Student: The target is thioredoxin from Callosobruchus maculatus: MVTPVKGKEELESHLRSAGKKLVVVEFYASWCHTCQKMGQKFEEVKNEFPDVIFLKVDVDENVELSQEYEITNMPTYILFKRNEVVGSFTGNKVETLSKLITQKLLGQN

The starting design is a 94-residue minibinder: SAEEVHERMSRLREKIRELALVVIREGDPELRRKARKFLRYMEKAFSSFLRVMHSYADDEDAVEQARDNFLLLVRVASAKYPDVARAMERLARR

A model of the two together, with the target as the first chain:
């Protein structure tokens, strides 16, 4: 199960403790139909990449984070490496997300 | 369905427009200025939604994406202009 995050401080704690591991953060909302369709697929992606840290942020419970990362599409996935944003993806194509994760694990930008 | 999504988002847009226009008409000068910006933002957001509905009505994923994005943009605009959002909420309660 993907770990929910409440607030900016908790997100930053996860990013700091991740070390060199890739962190994938899903921005979602419970009323988002695209997010609901993606949900099971996202859990499958998590199982495909056991060395990647997967987090989720509810935009209604985390307005400050949603504003900071300028979330205007849902779901949005932001990828972090060494505490820096290295990529982002929005939409419902799980294969595209998996490909992006693979690229960032291999060091491709 | 695409028809249901179009109808529901259109109704939401019309309610938002109606309330924002009252704030534009009745608010103090600073609030009126913000309400005009809020309304312009929402008009652009709905236009983007309509383009998807016109071009991709048969693509269920695109329709759902457009719905989700429009609902998100309402929340973004409300957060950007909280005074306007509060004024509209008071009007909606009458």

How does it sit?

Tutor: It presents its third helix. At one end, binder Asp61 and Glu64 pair with target Lys37. In the middle, polar side chains make hydrogen bonds, many to the target's backbone. Further along, leucines rest against target Trp31 and the loop from Ile71 to Met74, while binder Arg75 reaches target Asp60. Every structure here, and every verdict on whether binding rises, falls or holds, is computed rather than measured.

Student: The first trial is E64F, replacing a glutamate that pairs with target Lys37. Is predicted binding up, down or flat?

Tutor: Flat, so the baseline, our best design so far, stays. Phe64 leans on target His33, which binder Arg67 stops touching. The ring contact may offset the lost salt bridge.

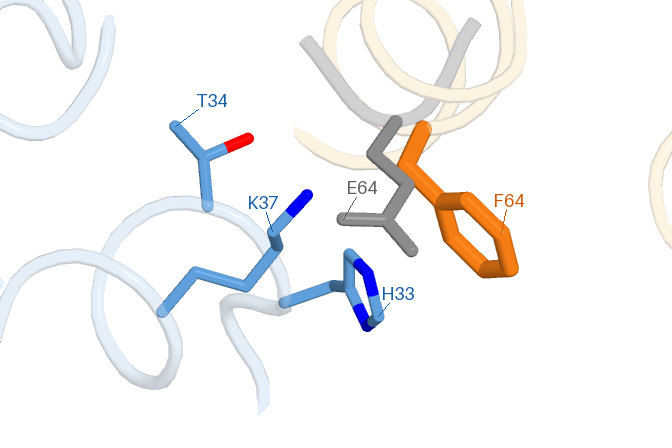
E64F near target His33, Thr34 and Lys37, with the old side chain gray, the new one orange and target residues blue. Here and below, any dashes link polar atoms that lie close in one sampled model; the text counts only contacts that most of the models share.

Student: Binder Arg75 lies against target Trp31 and forms a salt bridge with Asp60. What does R75H do to the modelled interaction?

Tutor: It loosens it. His75 hydrogen-bonds to Asp60 but loses Trp31. Arginine's length and charge probably let it serve both.

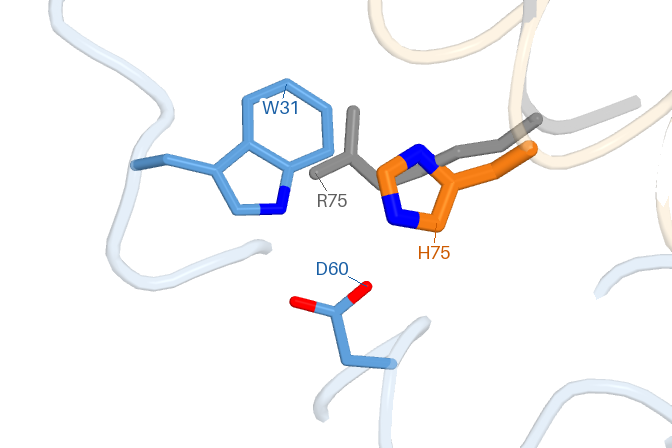
R75H beside target Trp31 and Asp60.

Student: Binder Leu72 contacts the target loop from Ile71 to Met74. Would L72I make predicted binding worse or better?

Tutor: Far worse, with no reliable placement on the target. Isoleucine branches right next to the backbone, which may be awkward in this spot.

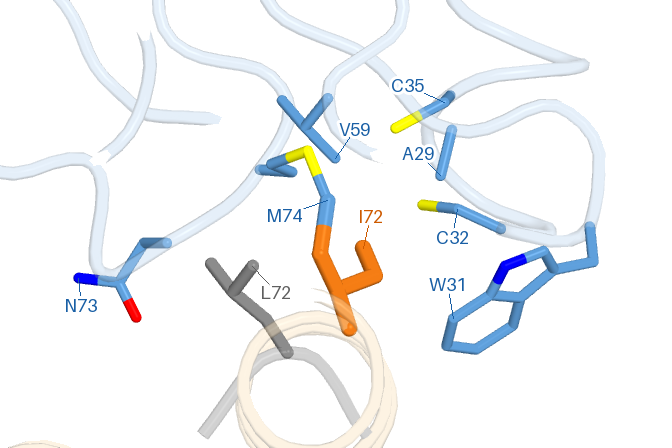
L72I amid target Trp31, Val59, Asn73 and Met74.

Student: Take that same leucine and make L72M. Is this predicted to be a poorer binder than the baseline?

Tutor: No, a better one, and it becomes the baseline. Met72 keeps target Ile71, Thr72 and Met74, gives up Asn73, and reaches Trp31 and Val59. A flexible, unbranched chain seems to fill this hydrophobic patch more fully.

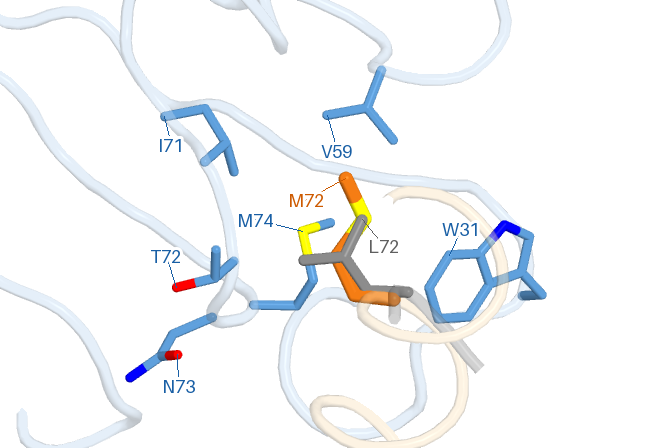
L72M with target Trp31, Val59 and Ile71 through Met74.

Student: Next come R67N and R75I. Binder Arg67 touches target His33 and hydrogen-bonds to Trp31's backbone; Arg75 holds Trp31 and Asp60. Does computed binding go up, down or stay flat?

Tutor: Down sharply, leaving no trustworthy pose. Both replacements give up reach and charge, and either could be responsible.

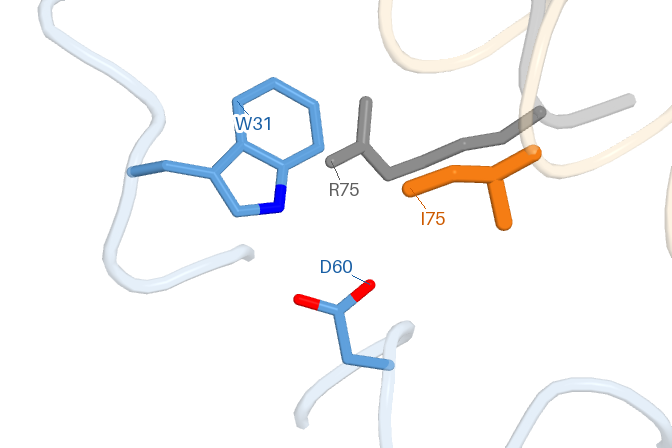
R75I near target Trp31 and Asp60.

Student: Binder Val76 rests on target Thr72. What is V76Y expected to do to the interaction?

Tutor: Loosen it greatly. The binder has no dependable position, so contacts cannot explain why. Perhaps this baseline cannot settle the larger ring.

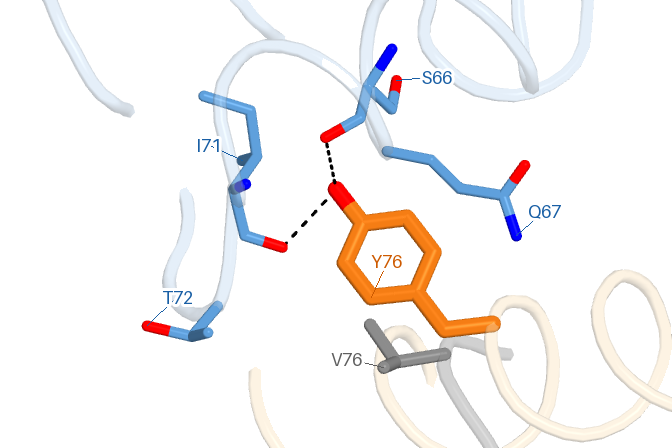
V76Y near target Ser66, Gln67, Ile71 and Thr72.

Student: Now R67A, L71F and L73A. In the binder, Arg67 meets target Trp31 and His33, Leu71 lies on Trp31, and Leu73 on Thr72. Would predicted binding be worse or better?

Tutor: Much worse, and the pose is uncertain. The alanines remove contact surface and the phenylalanine may crowd Trp31, but their effects cannot be separated.

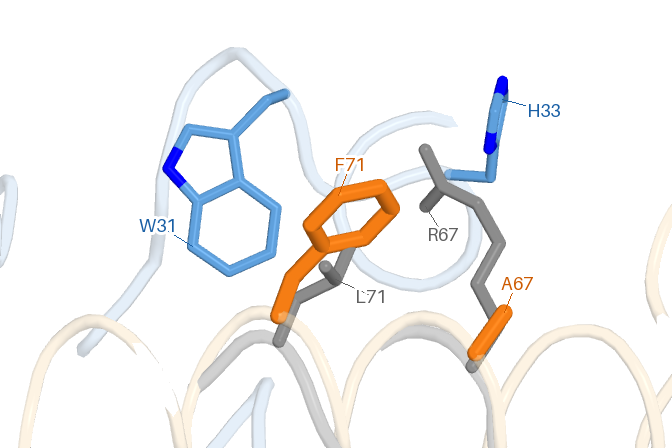
R67A and L71F beside target Trp31 and His33.

Student: Consider N69P, L71N and R75M. Binder Asn69 touches target Asn73 and hydrogen-bonds to Met74's backbone, while Leu71 and Arg75 both meet Trp31. Is the variant a poorer binder in the model?

Tutor: Yes, far poorer, with no convincing complex. Proline could disrupt the helix, asparagine offers Trp31 little hydrophobic surface, and methionine cannot form the salt bridge to target Asp60. Any might contribute.

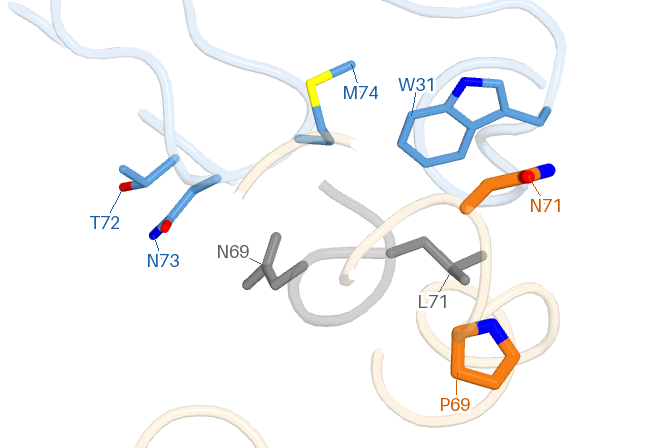
N69P and L71N, overlaid on the earlier pose, near target Trp31 and Thr72 through Met74.

Student: What about Y41W, Y56E and E64D? Neither binder tyrosine has a persistent target contact, and Glu64 pairs with target Lys37. Up, down or flat in the prediction?

Tutor: Up, and all three enter the baseline. Asp64 keeps the salt bridge and adds contact with target His33, while Trp41 and Glu56 make no lasting contact. The shorter acid may fit more snugly, though the others could help through the binder's fold.

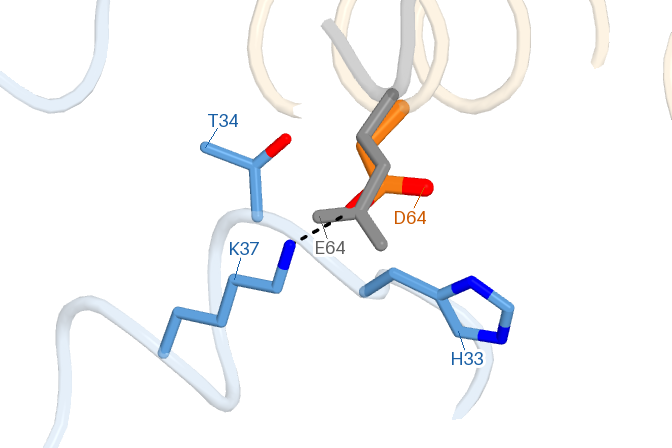
E64D near target His33, Thr34 and Lys37.

Student: Binder Glu3, in the first helix, has no regular contact with the target. What does E3R do to the computed interaction?

Tutor: Nothing notable; it holds, and the baseline keeps Glu3. Arg3 is also away from the interface, probably too far for the reversed charge to matter.

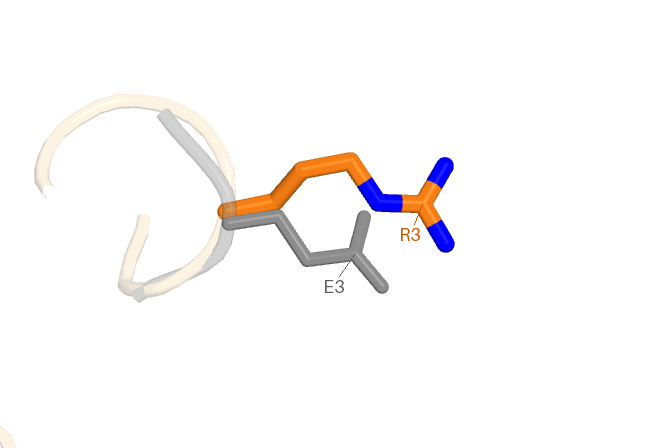
E3R, with no target residue close enough to draw.

Student: In this baseline, binder Val76 only grazes target Ile71 and Thr72. Would V76Y here be predicted to bind worse or better?

Tutor: Far worse again, without a reliable pose. The replacements at 41, 56 and 64 apparently do not help accommodate it.

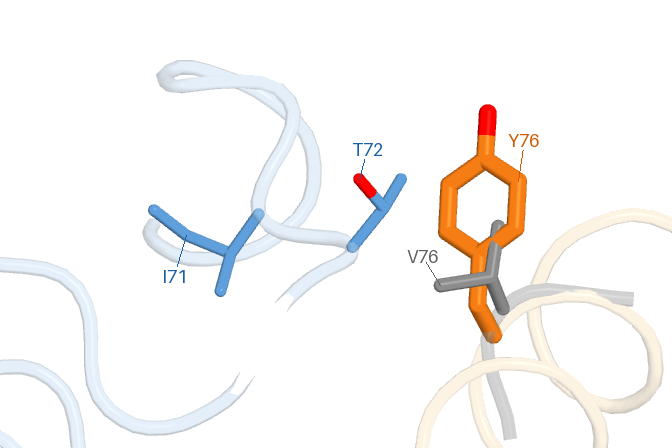
V76Y, overlaid on the earlier pose, near target Ile71 and Thr72.

Student: Try Q65N, R75L and V76Q. Binder Gln65 hydrogen-bonds to target Met74's backbone, Arg75 holds Trp31 and Asp60, and Val76 brushes Ile71 and Thr72. Is this a poorer binder by prediction?

Tutor: Yes, much poorer, with no settled placement. Asparagine may fall short of the backbone, and leucine cannot pair with Asp60, but no replacement is isolated.

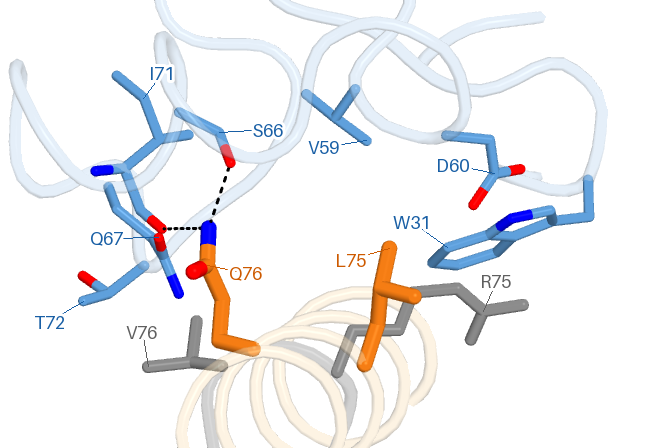
R75L and V76Q near target Trp31, Asp60, Ile71 and Thr72.

Student: And R75F with V76Y, replacing that same arginine and valine? Is modelled binding up, down or flat?

Tutor: Far down, with no credible pose. V76Y alone already does that to this baseline, so we learn little about Phe75.

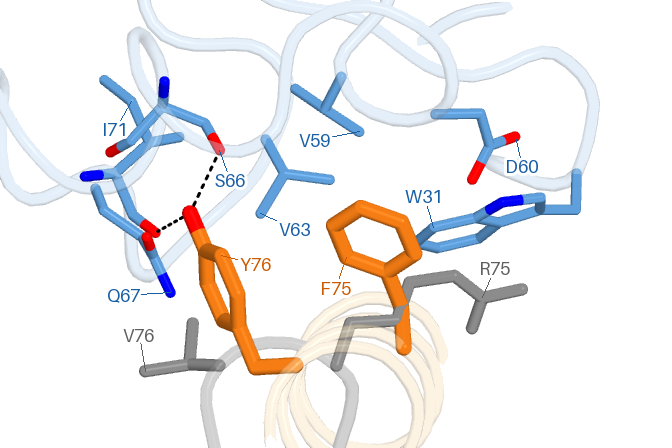
R75F and V76Y near target Trp31, Asp60, Gln67 and Ile71.

Student: Binder Asp64 touches target His33 and pairs with Lys37. What does D64G do to the predicted interaction?

Tutor: It loosens it severely, and the pose becomes unreliable. Phenylalanine was tolerated here earlier, so lost charge is unlikely to be the whole reason. Glycine also gives up side-chain contact with His33 and may weaken the helix.

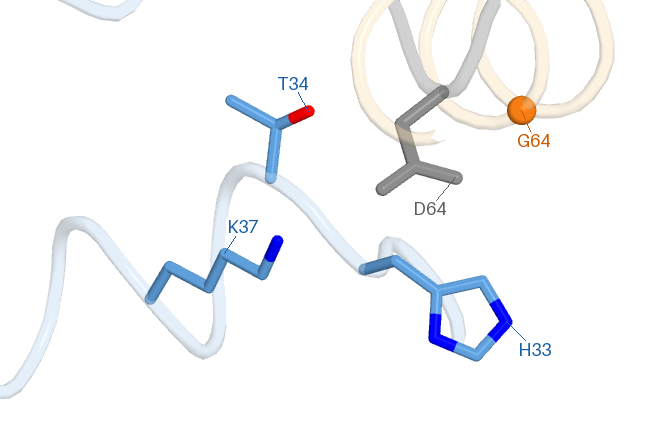
D64G beside target His33, Thr34 and Lys37.

Student: Binder Asp61 also forms a salt bridge with target Lys37. Would D61G be expected to bind worse or better?

Tutor: Far worse. Gly61 merely brushes target Asn92. Losing the charge pair is a likely cause, perhaps along with a floppier helix.

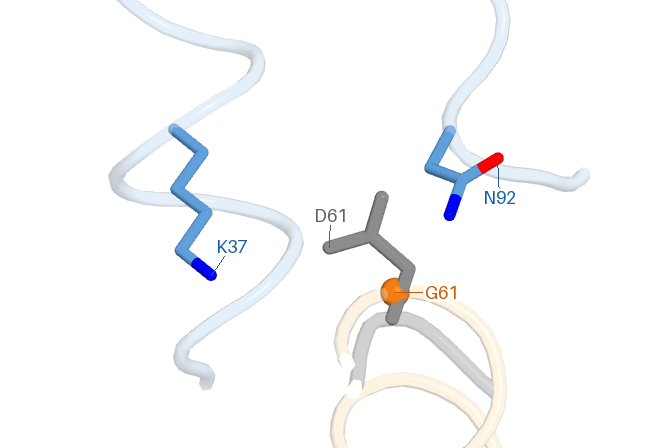
D61G near target Lys37 and Asn92.

Student: Take D61L, D64Q and N69W together. Both binder aspartates pair with target Lys37, Asp64 also touches His33, and Asn69 meets Asn73 and Met74's backbone. Is this computed to be a poorer binder?

Tutor: Yes, far poorer, and the pose shifts. Leu61 skims Lys37 and Asn92, Gln64 keeps only His33, and Trp69 finds no stable partner. Binder Gln65, Met72 and Leu73 lose contacts too. Binder Ala45, Ser48 and Lys80 newly reach target Thr72, Asn73 and Gln67 respectively, but apparently cannot make up for the lost anchors.

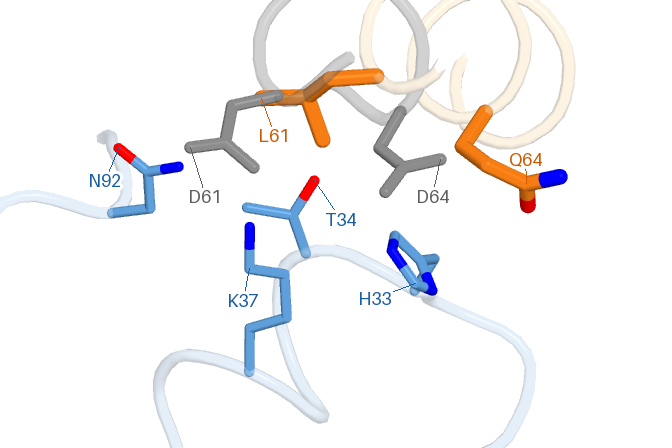
D64Q and D61L near target His33, Thr34, Lys37 and Asn92.

Student: Next are D64N and R75M. Binder Asp64 meets target His33 and Lys37, and Arg75 meets Trp31 and Asp60. Up, down or flat for predicted binding?

Tutor: Steeply down, with no dependable pose. The sizes are similar, but charges vanish at opposite ends of the interface, which may be the cost. Their shares are unknown.

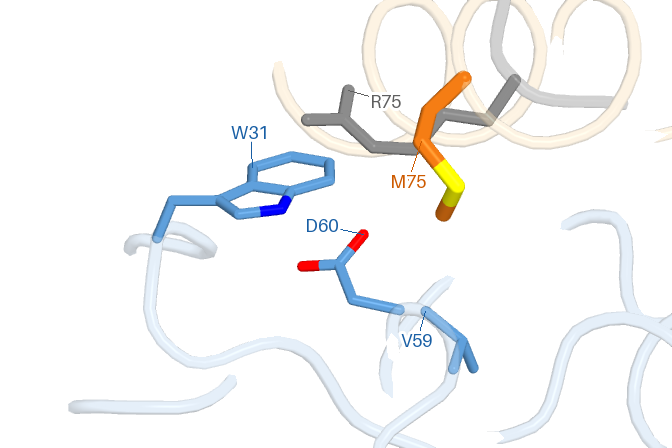
R75M near target Trp31, Val59 and Asp60.

Student: Binder Asp68 sits against target Cys32 and His33, hydrogen-bonding to the backbone of His33 and Thr34 and to Thr34's side chain. Asn69 meets Asn73 and Met74's backbone. What do D68M and N69I do to the modelled interaction?

Tutor: They loosen it greatly, and the binder sits differently. Met68 lies on target Trp31, and Ile69 on Trp31 and Met74. Aspartate suits the exposed backbone NH groups at the start of a target helix, and hydrophobic contact probably cannot replace the pair's hydrogen bonds.

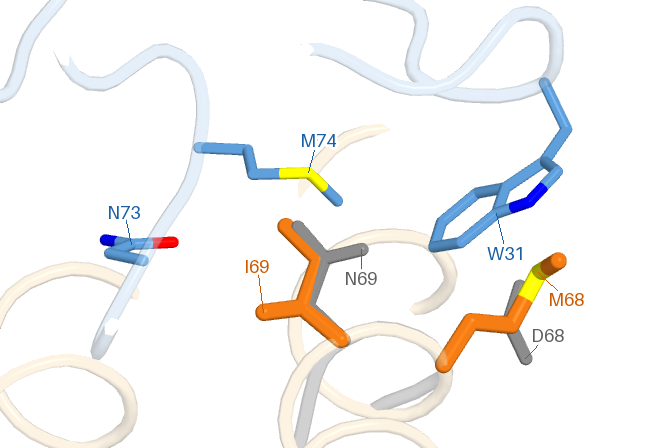
D68M and N69I, with the old binder overlaid on the new pose, near target Trp31, Asn73 and Met74.

Student: Now A45R with V76Y. Binder Ala45, in the second helix, has no consistent target contact, and Val76 grazes target Ile71 and Thr72. Would predicted binding be worse or better?

Tutor: Far better, and both are kept. Arg45 hydrogen-bonds to target Asn73 and the backbone of Thr72. Tyr76 lies against Gln67, Glu70 and Thr72, with a backbone hydrogen bond involving Gln67. Binder Asp64 also gains a hydrogen bond to target His33. Since V76Y alone fared badly on this baseline, Arg45 makes the difference, perhaps by steadying a pose that suits the ring. Arg45 alone is untested, so the tyrosine's share is unknown.

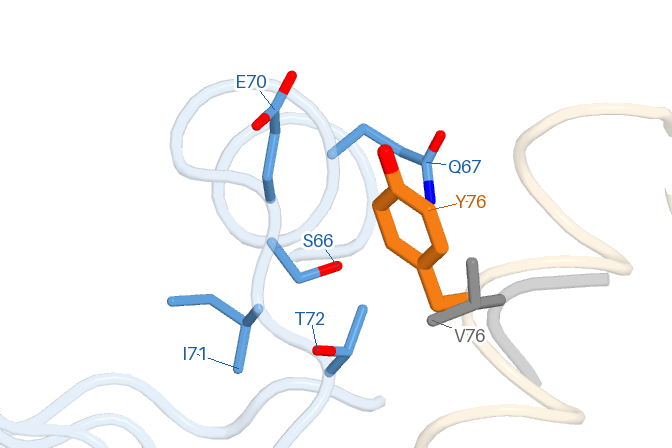
V76Y with target Ser66, Gln67, Glu70, Ile71 and Thr72.

Student: Which design is best overall?

Tutor: That one, with a confidently modelled interface and far better predicted binding than the start. It carries Y41W, A45R, Y56E, E64D, L72M and V76Y: SAEEVHERMSRLREKIRELALVVIREGDPELRRKARKFLRWMEKRFSSFLRVMHSEADDEDAVDQARDNFLMLVRYASAKYPDVARAMERLARR

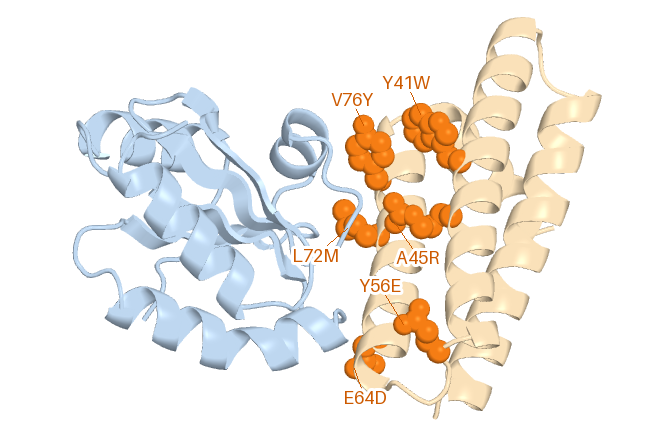
The final complex, with the target pale blue, the binder pale orange and side chains that differ from the start as orange spheres.

Student: So what does this target want from a binder?

Tutor: The predictions favor a helix with a hydrophobic patch held by polar anchors. Binder position 72 does best with flexible methionine, reaching target Trp31, Val59 and the Ile71 to Met74 loop. Leucines at 71 and 73 flank it, though neither was varied alone.

At one end, binder acids at 60, 61 and 64 face target Lys37, with 64 also covering His33. At the other, binder Arg75 spans target Trp31 and Asp60. Between them, binder Gln65, Arg67, Asp68 and Asn69 hydrogen-bond to the target's backbone. Arginine at 45 together with tyrosine at 76 extends the interface around target Thr72.

The predictions argue against isoleucine at 72, glycine at 61 or 64, giving up Arg75, making 68 and 69 both hydrophobic, and using Tyr76 without Arg45.